Q: The target is an RNA polymerase sigma-70 region 2 domain-containing protein from Rossellomorea.

Target sequence: MIFADMESIMRKIYKYCLSLTKSACQAEDLVQETMLKAYNVKSCEPGRILTISFLYTTAKNLFIDEKRRRVTGSVLKCKLLISQRKG

Starting nanobody: QVQLVESGGGLVQAGGSLRLSCAASGRTSSILTTGWFRQAPGKEREFVAAIVFYSDRRYYADSVKGRFTISRDNAKNTVYLQMNSLKPEDTAVYYCAAIVTFSRGYYRPEAYDYWGQGTQVTVSS

Structure prediction before any mutation:
Amino acid sequence: MIFADMESIMRKIYKYCLSLTKSACQAEDLVQETMLKAYNVKSCEPGRILTISFLYTTAKNLFIDEKRRRVTGSVLKCKLLISQRKG
Amino acid sequence: QVQLVESGGGLVQAGGSLRLSCAASGRTSSILTTGWFRQAPGKEREFVAAIVFYSDRRYYADSVKGRFTISRDNAKNTVYLQMNSLKPEDTAVYYCAAIVTFSRGYYRPEAYDYWGQGTQVTVSS
Repeated sequence: MIFADMESIMRKIYKYCLSLTKSACQAEDLVQETMLKAYNVKSCEPGRILTISFLYTTAKNLFIDEKRRRVTGSVLKCKLLISQRKG
Repeated sequence: QVQLVESGGGLVQAGGSLRLSCAASGRTSSILTTGWFRQAPGKEREFVAAIVFYSDRRYYADSVKGRFTISRDNAKNTVYLQMNSLKPEDTAVYYCAAIVTFSRGYYRPEAYDYWGQGTQVTVSS
């Protein structure tokens, strides 16, 4: 169990999230979403040991998903233009 | 377990300043966030300010932005609330509180695991 010192773990995750988002505000949001997912996983699998590596992977995946949503928004504009031409 | 003790409250004239202290003891290394809340008679406890220990991010209610400053002294396990340009509407019991587990929001009293006893701040006109 690597969560004996939560401040140290959370600081490492925050620094990683900051490197991804380049924004302190977005990094804090990403940390909170990461921890929410981790607690949900632990709730579903109580015997599962959560590692810092799992937290890093979770944060990265959430960041990629959020970035994909922003790109999808741009793609949606392109899809809307295509749909309007069909319509 | 975590214990929190507030100090620094009192009576002050409008426009004056006070500095509140929140001294933590016990398992202080487990604290992730310390927040200040206040409660006036007949009102619900409202968020004032918070400092997130792992990011050093500081948050303030709109009503206190620019007038209040939250800070932390890690060596003393103490969090401060510097209150400047005080107004009569700042009159309340001020509580510090600590989050030691996952929290879904620093502005919500329900997110906080431990609470101090409160210190009275009275701002006269």

A: All structures and rankings here come from computed predictions, not from measurements of binding.

Q: Numbering each chain sequentially, round 1 gives the starting binder Y54→R in CDR2 and F102→Y in CDR3. How does it compare?

A: It ranks far worse, with no reliable binding mode predicted. The binder's Y54 lies against target M10, R11, Y14, E28 and V31 and hydrogen bonds to E28, while its F102 covers target Q32, M35, L36 and Y39. Arginine may be repelled by target R11, though either replacement could be responsible.

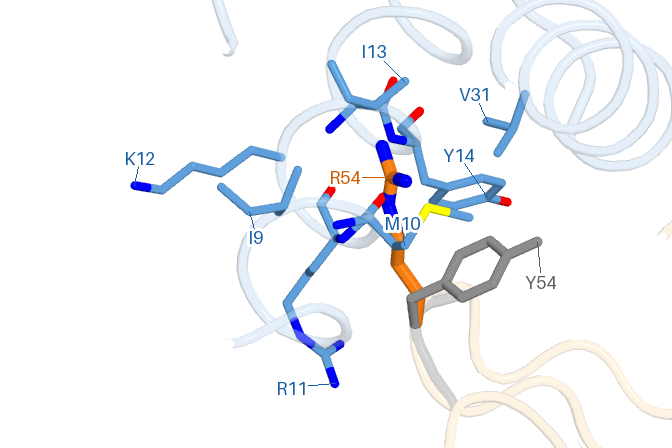
Binder Y54→R near target M10, R11 and Y14, with old side chains gray, new ones orange and target residues blue. Each close-up shows one of several predicted models, with close polar atoms joined by dashes; the text counts only contacts that most of the models share.

Q: What about Y54→Q with Y59→R, both in CDR2?

A: This also ranks far worse and cannot be placed reliably. Glutamine can hydrogen bond but lacks tyrosine's broad ring. Since the binder's Y59 only grazes target E28, losing that ring at 54 is the likelier cause.

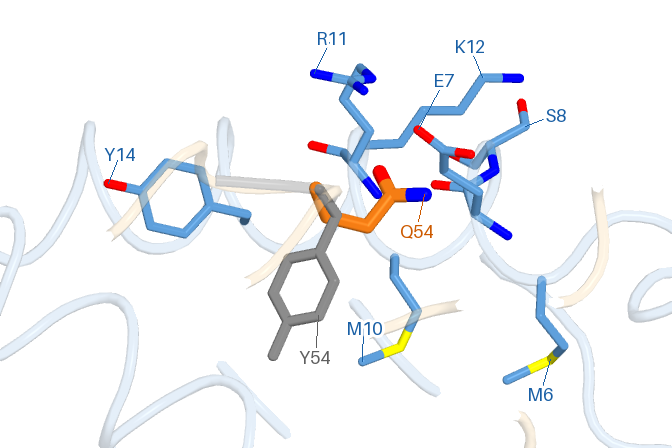
Binder Y54→Q near target M10, R11 and Y14.

Q: Round 3 pairs F53→W in CDR2 with F102→M. What happens?

A: The ranking is about level, so the start remains the reference. The binder's W53 still rests on target E7, but the backbone hydrogen bond to R11 disappears. Binder M102 keeps target Q32, M35 and Y39 while losing L36, suggesting that a flexible nonpolar chain can stand in for this ring.

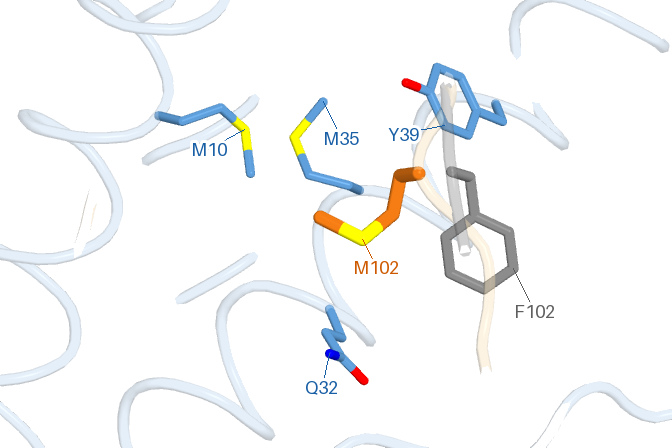
Binder F102→M beside target M10, Q32, M35 and Y39.

Q: And V52→K in CDR2 with F102→L?

A: The pair ranks worse, and its placement is uncertain. The binder's V52 sits at the margin of target E28. Lysine could complement that acid, but may be too long for the space; its effect cannot be separated from the leucine's.

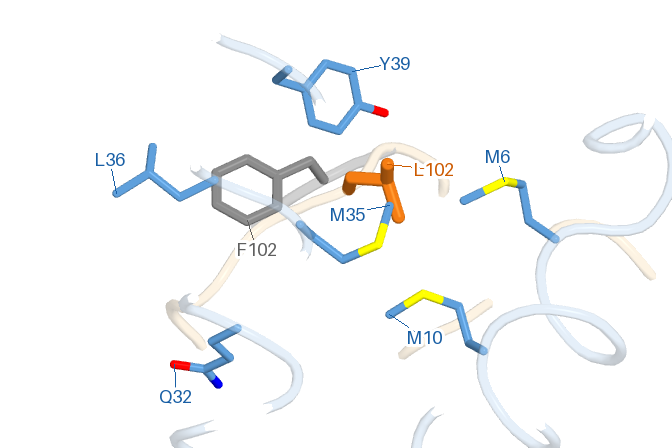
Binder F102→L near target M35, L36 and Y39.

Q: How do S29→T in CDR1 and T101→H in CDR3 fare?

A: They rank about the same as the reference and are not kept. Like serine, the binder's T29 only brushes target D5 and E7. Binder H101 adds a hydrogen bond to the backbone of target R85, with no evident benefit.

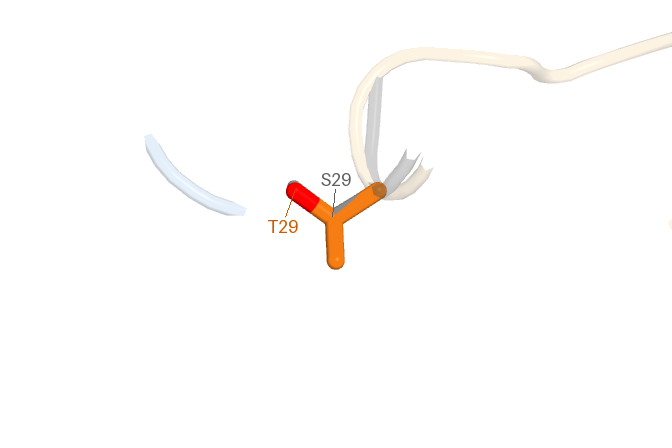
Binder S29→T, with no target residue close enough to draw.

Q: Round 6 makes S29→P and L32→N, both in CDR1. What is the result?

A: The design ranks far better and becomes the reference, carrying both replacements forward. The binder's P29 has no lasting contact, and its residue 32 moves from target M6 and E7 to M10. As the binder resettles, its S30 meets target M6, its S55 rests on target E28, and its Y54 switches hydrogen bond partners from target E28 to Q32. Proline restricts the backbone, so a reshaped loop may be the explanation, but neither replacement can take the credit alone.

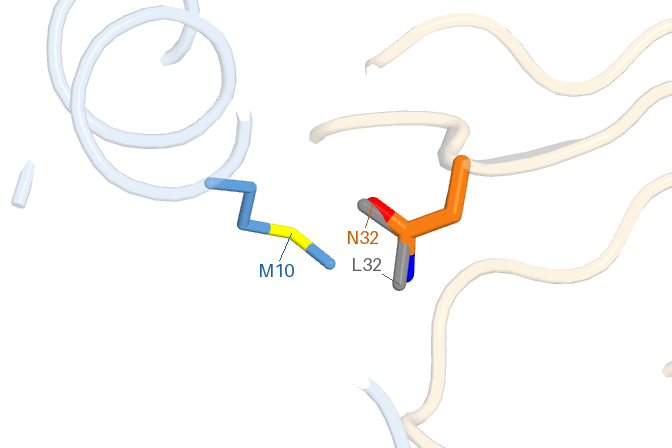
Binder L32→N beside target M10.

Q: What does Y54→R with D56→E in CDR2 do to this reference?

A: It ranks far worse, leaving no dependable model of the complex. The binder's D56 forms a salt bridge with target R11, and glutamate preserves that charge. Suspicion therefore falls on binder R54, which again puts a positive charge where a ring meets target M10, R11 and V31.

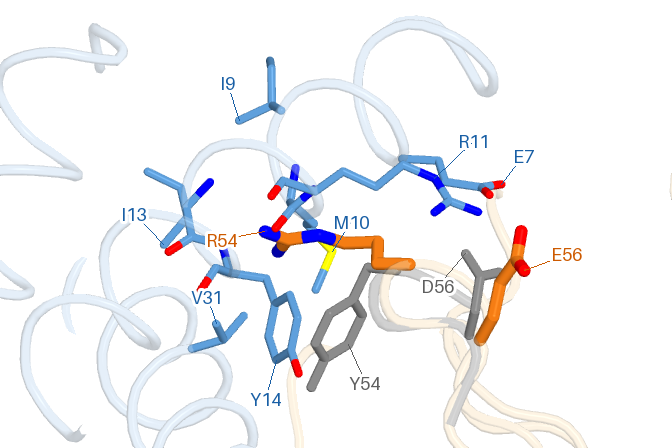
Binder Y54→R and D56→E near target M10, R11, Y14 and V31.

Q: Next come P29→Y and R57→M, the latter in CDR2. Where do they land?

A: They rank worse. The binder's Y29 reaches target F3, but its S30 loses target M6. Binder M57 lies against target A24 and E28 as arginine does, yet cannot form the salt bridge to E28. The missing charge or the missing proline could account for the drop.

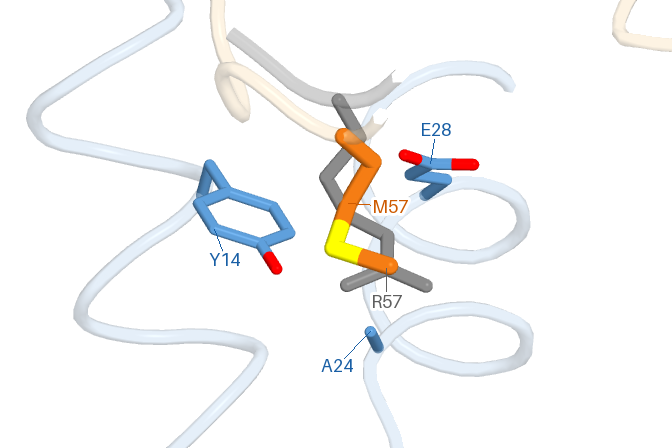
Binder R57→M beside target Y14, A24 and E28.

Q: Round 9 combines Y54→F and F102→L. How does that rank?

A: It ranks better, and both replacements enter the reference. The binder's F54 gives up the hydrogen bond to target Q32 but retains M10, R11, Y14 and V31 and adds packing against E28, so the ring seems to matter more than the hydroxyl. Binder L102 trades target M10 for Y39 while keeping M35 and L36, a good chemical match for leucine. Its presence here points to lysine as the trouble in round 4, although the surrounding design differs.

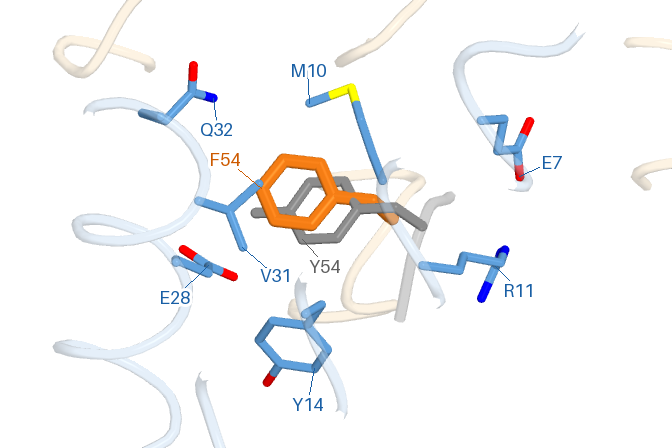
Binder Y54→F among target M10, R11, Y14, E28, V31 and Q32.

Q: What follows from F54→L with Y107→I in CDR3?

A: The result ranks far worse, with no convincing placement. The binder's Y107 merely skims target K79 and S83, whereas its F54 is central. Leucine is nonpolar too, but probably cannot cover the surface that a flat ring does.

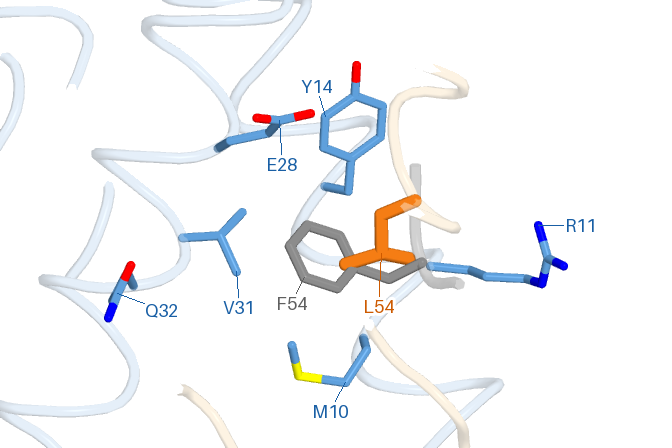
Binder F54→L near target M10, R11, Y14, E28 and V31.

Q: And Y107→I paired with L102→V?

A: That ranks worse. The binder's V102 touches target M35, L36 and Y39 and adds Q32, while its I107 rests on target S83, so the contacts do not explain the decline. A complex is still predicted with I107, which further implicates F54→L in the previous round.

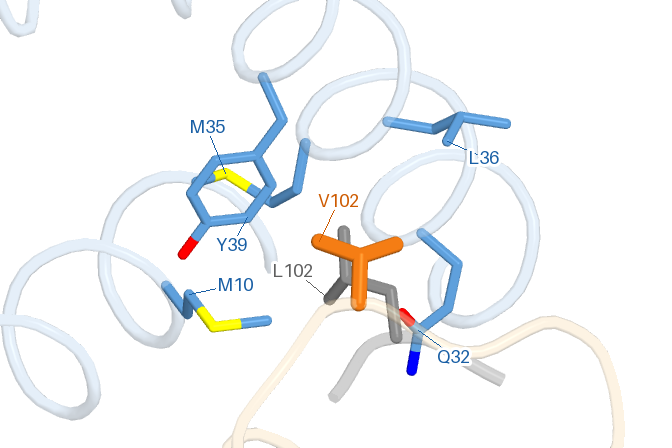
Binder L102→V beside target Q32, M35, L36 and Y39.

Q: Round 12 brings L102→Q and G105→N, both in CDR3. What is the outcome?

A: This version ranks worse. The binder's Q102 contacts target Q32 and L36 but leaves M35 and Y39, as might be expected of a polar amide on a greasy patch. Binder N105 picks up target L81, though losing glycine may also strain the loop.

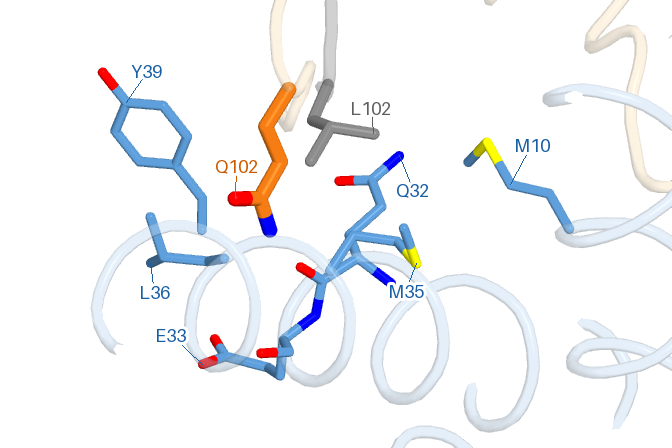
Binder L102→Q near target Q32, M35, L36 and Y39.

Q: How about D56→Y with R57→H?

A: Together they rank far worse. The binder's Y56 hydrogen bonds to target R11, and its H57 to target E28, but both original salt bridges are gone, along with contact to target A24. In the shifted complex, binder K76 pairs with target E7 while approaching the like-charged R11. Hydrogen bonds appear to be poor substitutes for the charge pairs.

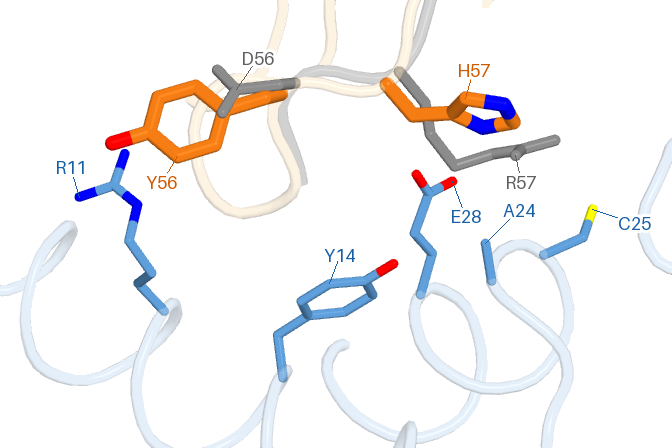
Binder D56→Y and R57→H beside target R11, Y14, A24 and E28.

Q: What do R57→Y and L102→N give?

A: They give a design that ranks far worse. The binder's Y57 keeps target A24 but loses E28 and its salt bridge. Short, polar binder N102 hardly reaches target Q32, M35 and L36. Contacts thin out in both loops, and both losses may contribute.

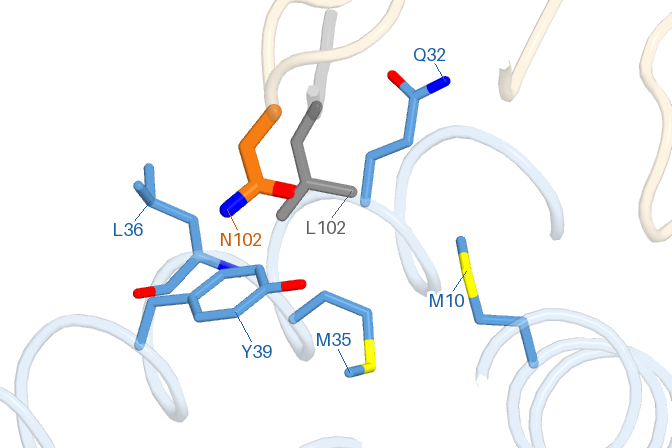
Binder L102→N near target Q32, M35, L36 and Y39.

Q: Round 15 has S55→T in CDR2 and R108→Q in CDR3. How does it do?

A: It ranks far worse. The binder's T55 stays against target Y14 and E28 but loses serine's hydrogen bond to E28, perhaps because the extra methyl turns the hydroxyl away. Binder R108 has no stable contact and Q108 only brushes target I82, making position 55 the stronger suspect.

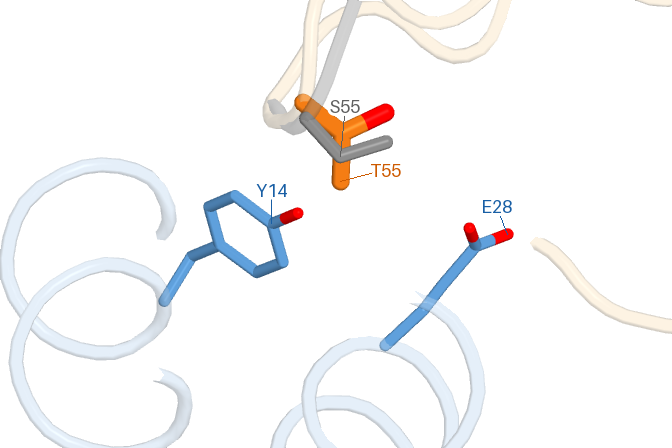
Binder S55→T beside target Y14 and E28.

Q: What happens with F54→L and S55→G?

A: The variant ranks far worse, and the prediction cannot place it with confidence. The binder gives up both the ring facing target M10 and Y14 and the hydroxyl bonded to target E28. Glycine may loosen the loop as well.

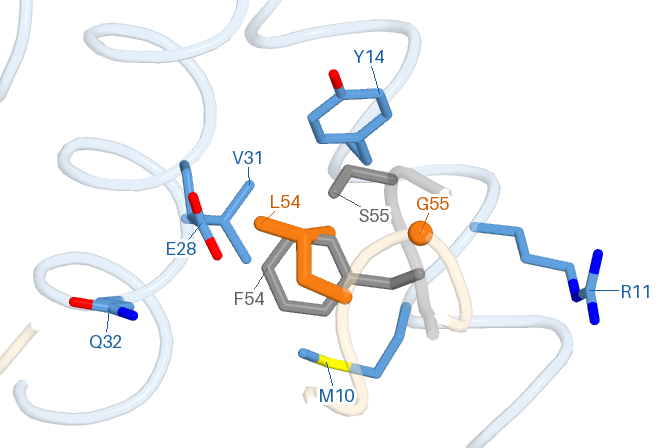
Binder F54→L and S55→G near target M10, R11, Y14 and E28.

Q: And F53→L with L102→F?

A: This combination ranks worse. The binder's L53 preserves the backbone hydrogen bond to target R11, and its F102 adds target M10 to M35, L36 and Y39. The binder shifts, but the contacts offer no clear reason for the result.

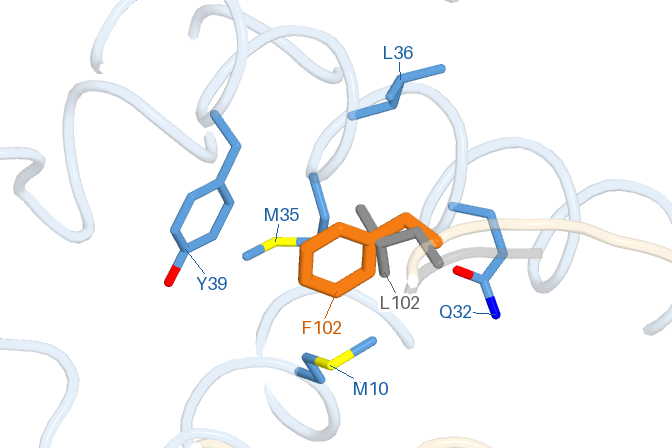
Binder L102→F beside target M10, M35, L36 and Y39.

Q: Round 18 joins N32→T with F54→V. Where does it stand?

A: It ranks far worse. The binder's T32 grazes target M10, much as N32 does in the reference. Binder V54 keeps target M10 and Y14 but loses R11, E28 and V31, and binder R57 stops packing against target E28. Valine is probably too small for this site.

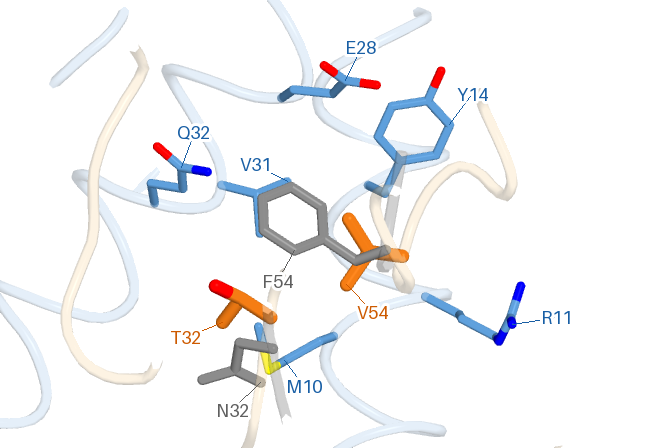
Binder N32→T and F54→V near target M10, R11, Y14, E28 and V31.

Q: What about N32→L with L102→F?

A: The ranking is essentially unchanged, so the reference stays. The binder's L32 settles on target M10, and its F102 spans target M6, M10, M35, L36 and Y39, without any gain from the added contact. Phenylalanine at 102 is tolerated here, which hints that F53→L is the cost in round 17. Leucine's harmless return at 32 likewise hints that proline matters more in round 6.

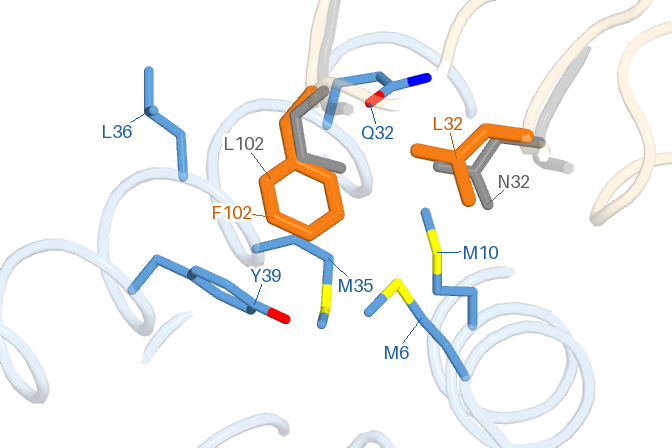
Binder N32→L and L102→F beside target M6, M10, M35, L36 and Y39.

Q: Which design is best overall?

A: The round 9 design, carrying S29→P, L32→N, Y54→F and F102→L, ranks far better than the start. Its predicted interface has moderate confidence.

Final sequence: QVQLVESGGGLVQAGGSLRLSCAASGRTPSINTTGWFRQAPGKEREFVAAIVFFSDRRYYADSVKGRFTISRDNAKNTVYLQMNSLKPEDTAVYYCAAIVTLSRGYYRPEAYDYWGQGTQVTVSS

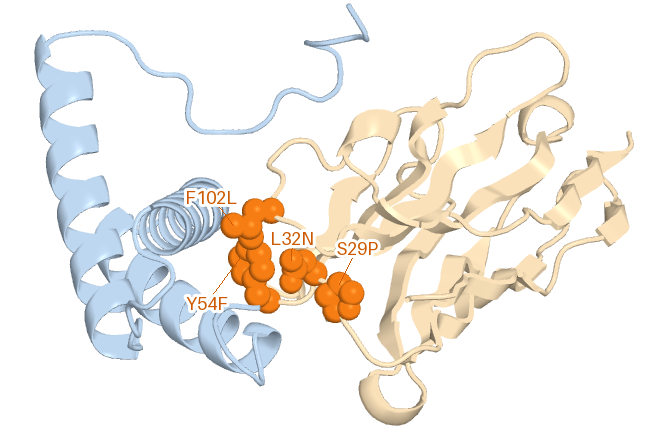
The final complex, with the target pale blue, the binder pale orange and side chains that differ from the start as orange spheres.

Q: What does this target want from a binder?

A: The predictions favor an interface centered on CDR2, with an aromatic ring at binder position 54 against target M10, R11, Y14, E28 and V31. Beside it they favor the binder's small S55 hydrogen bonding to target E28, its acidic D56 pairing with target R11, and its basic R57 pairing with target E28. Binder F53 supplies a backbone hydrogen bond to target R11.

In CDR3, they favor a sizeable nonpolar side chain, such as leucine or phenylalanine, at binder position 102 against target M35, L36 and Y39. In CDR1, binder P29 seems useful for loop shape rather than contact. The final model also has salt bridges from binder R104 to target E33 and from framework R72 to target E7, though no round probes them.

Because replacements come in pairs, individual effects remain inferences. With that caution, the predictions argue against a nonaromatic residue at binder position 54, a polar amide at 102, replacing serine at 55, or removing the charges at 56 and 57.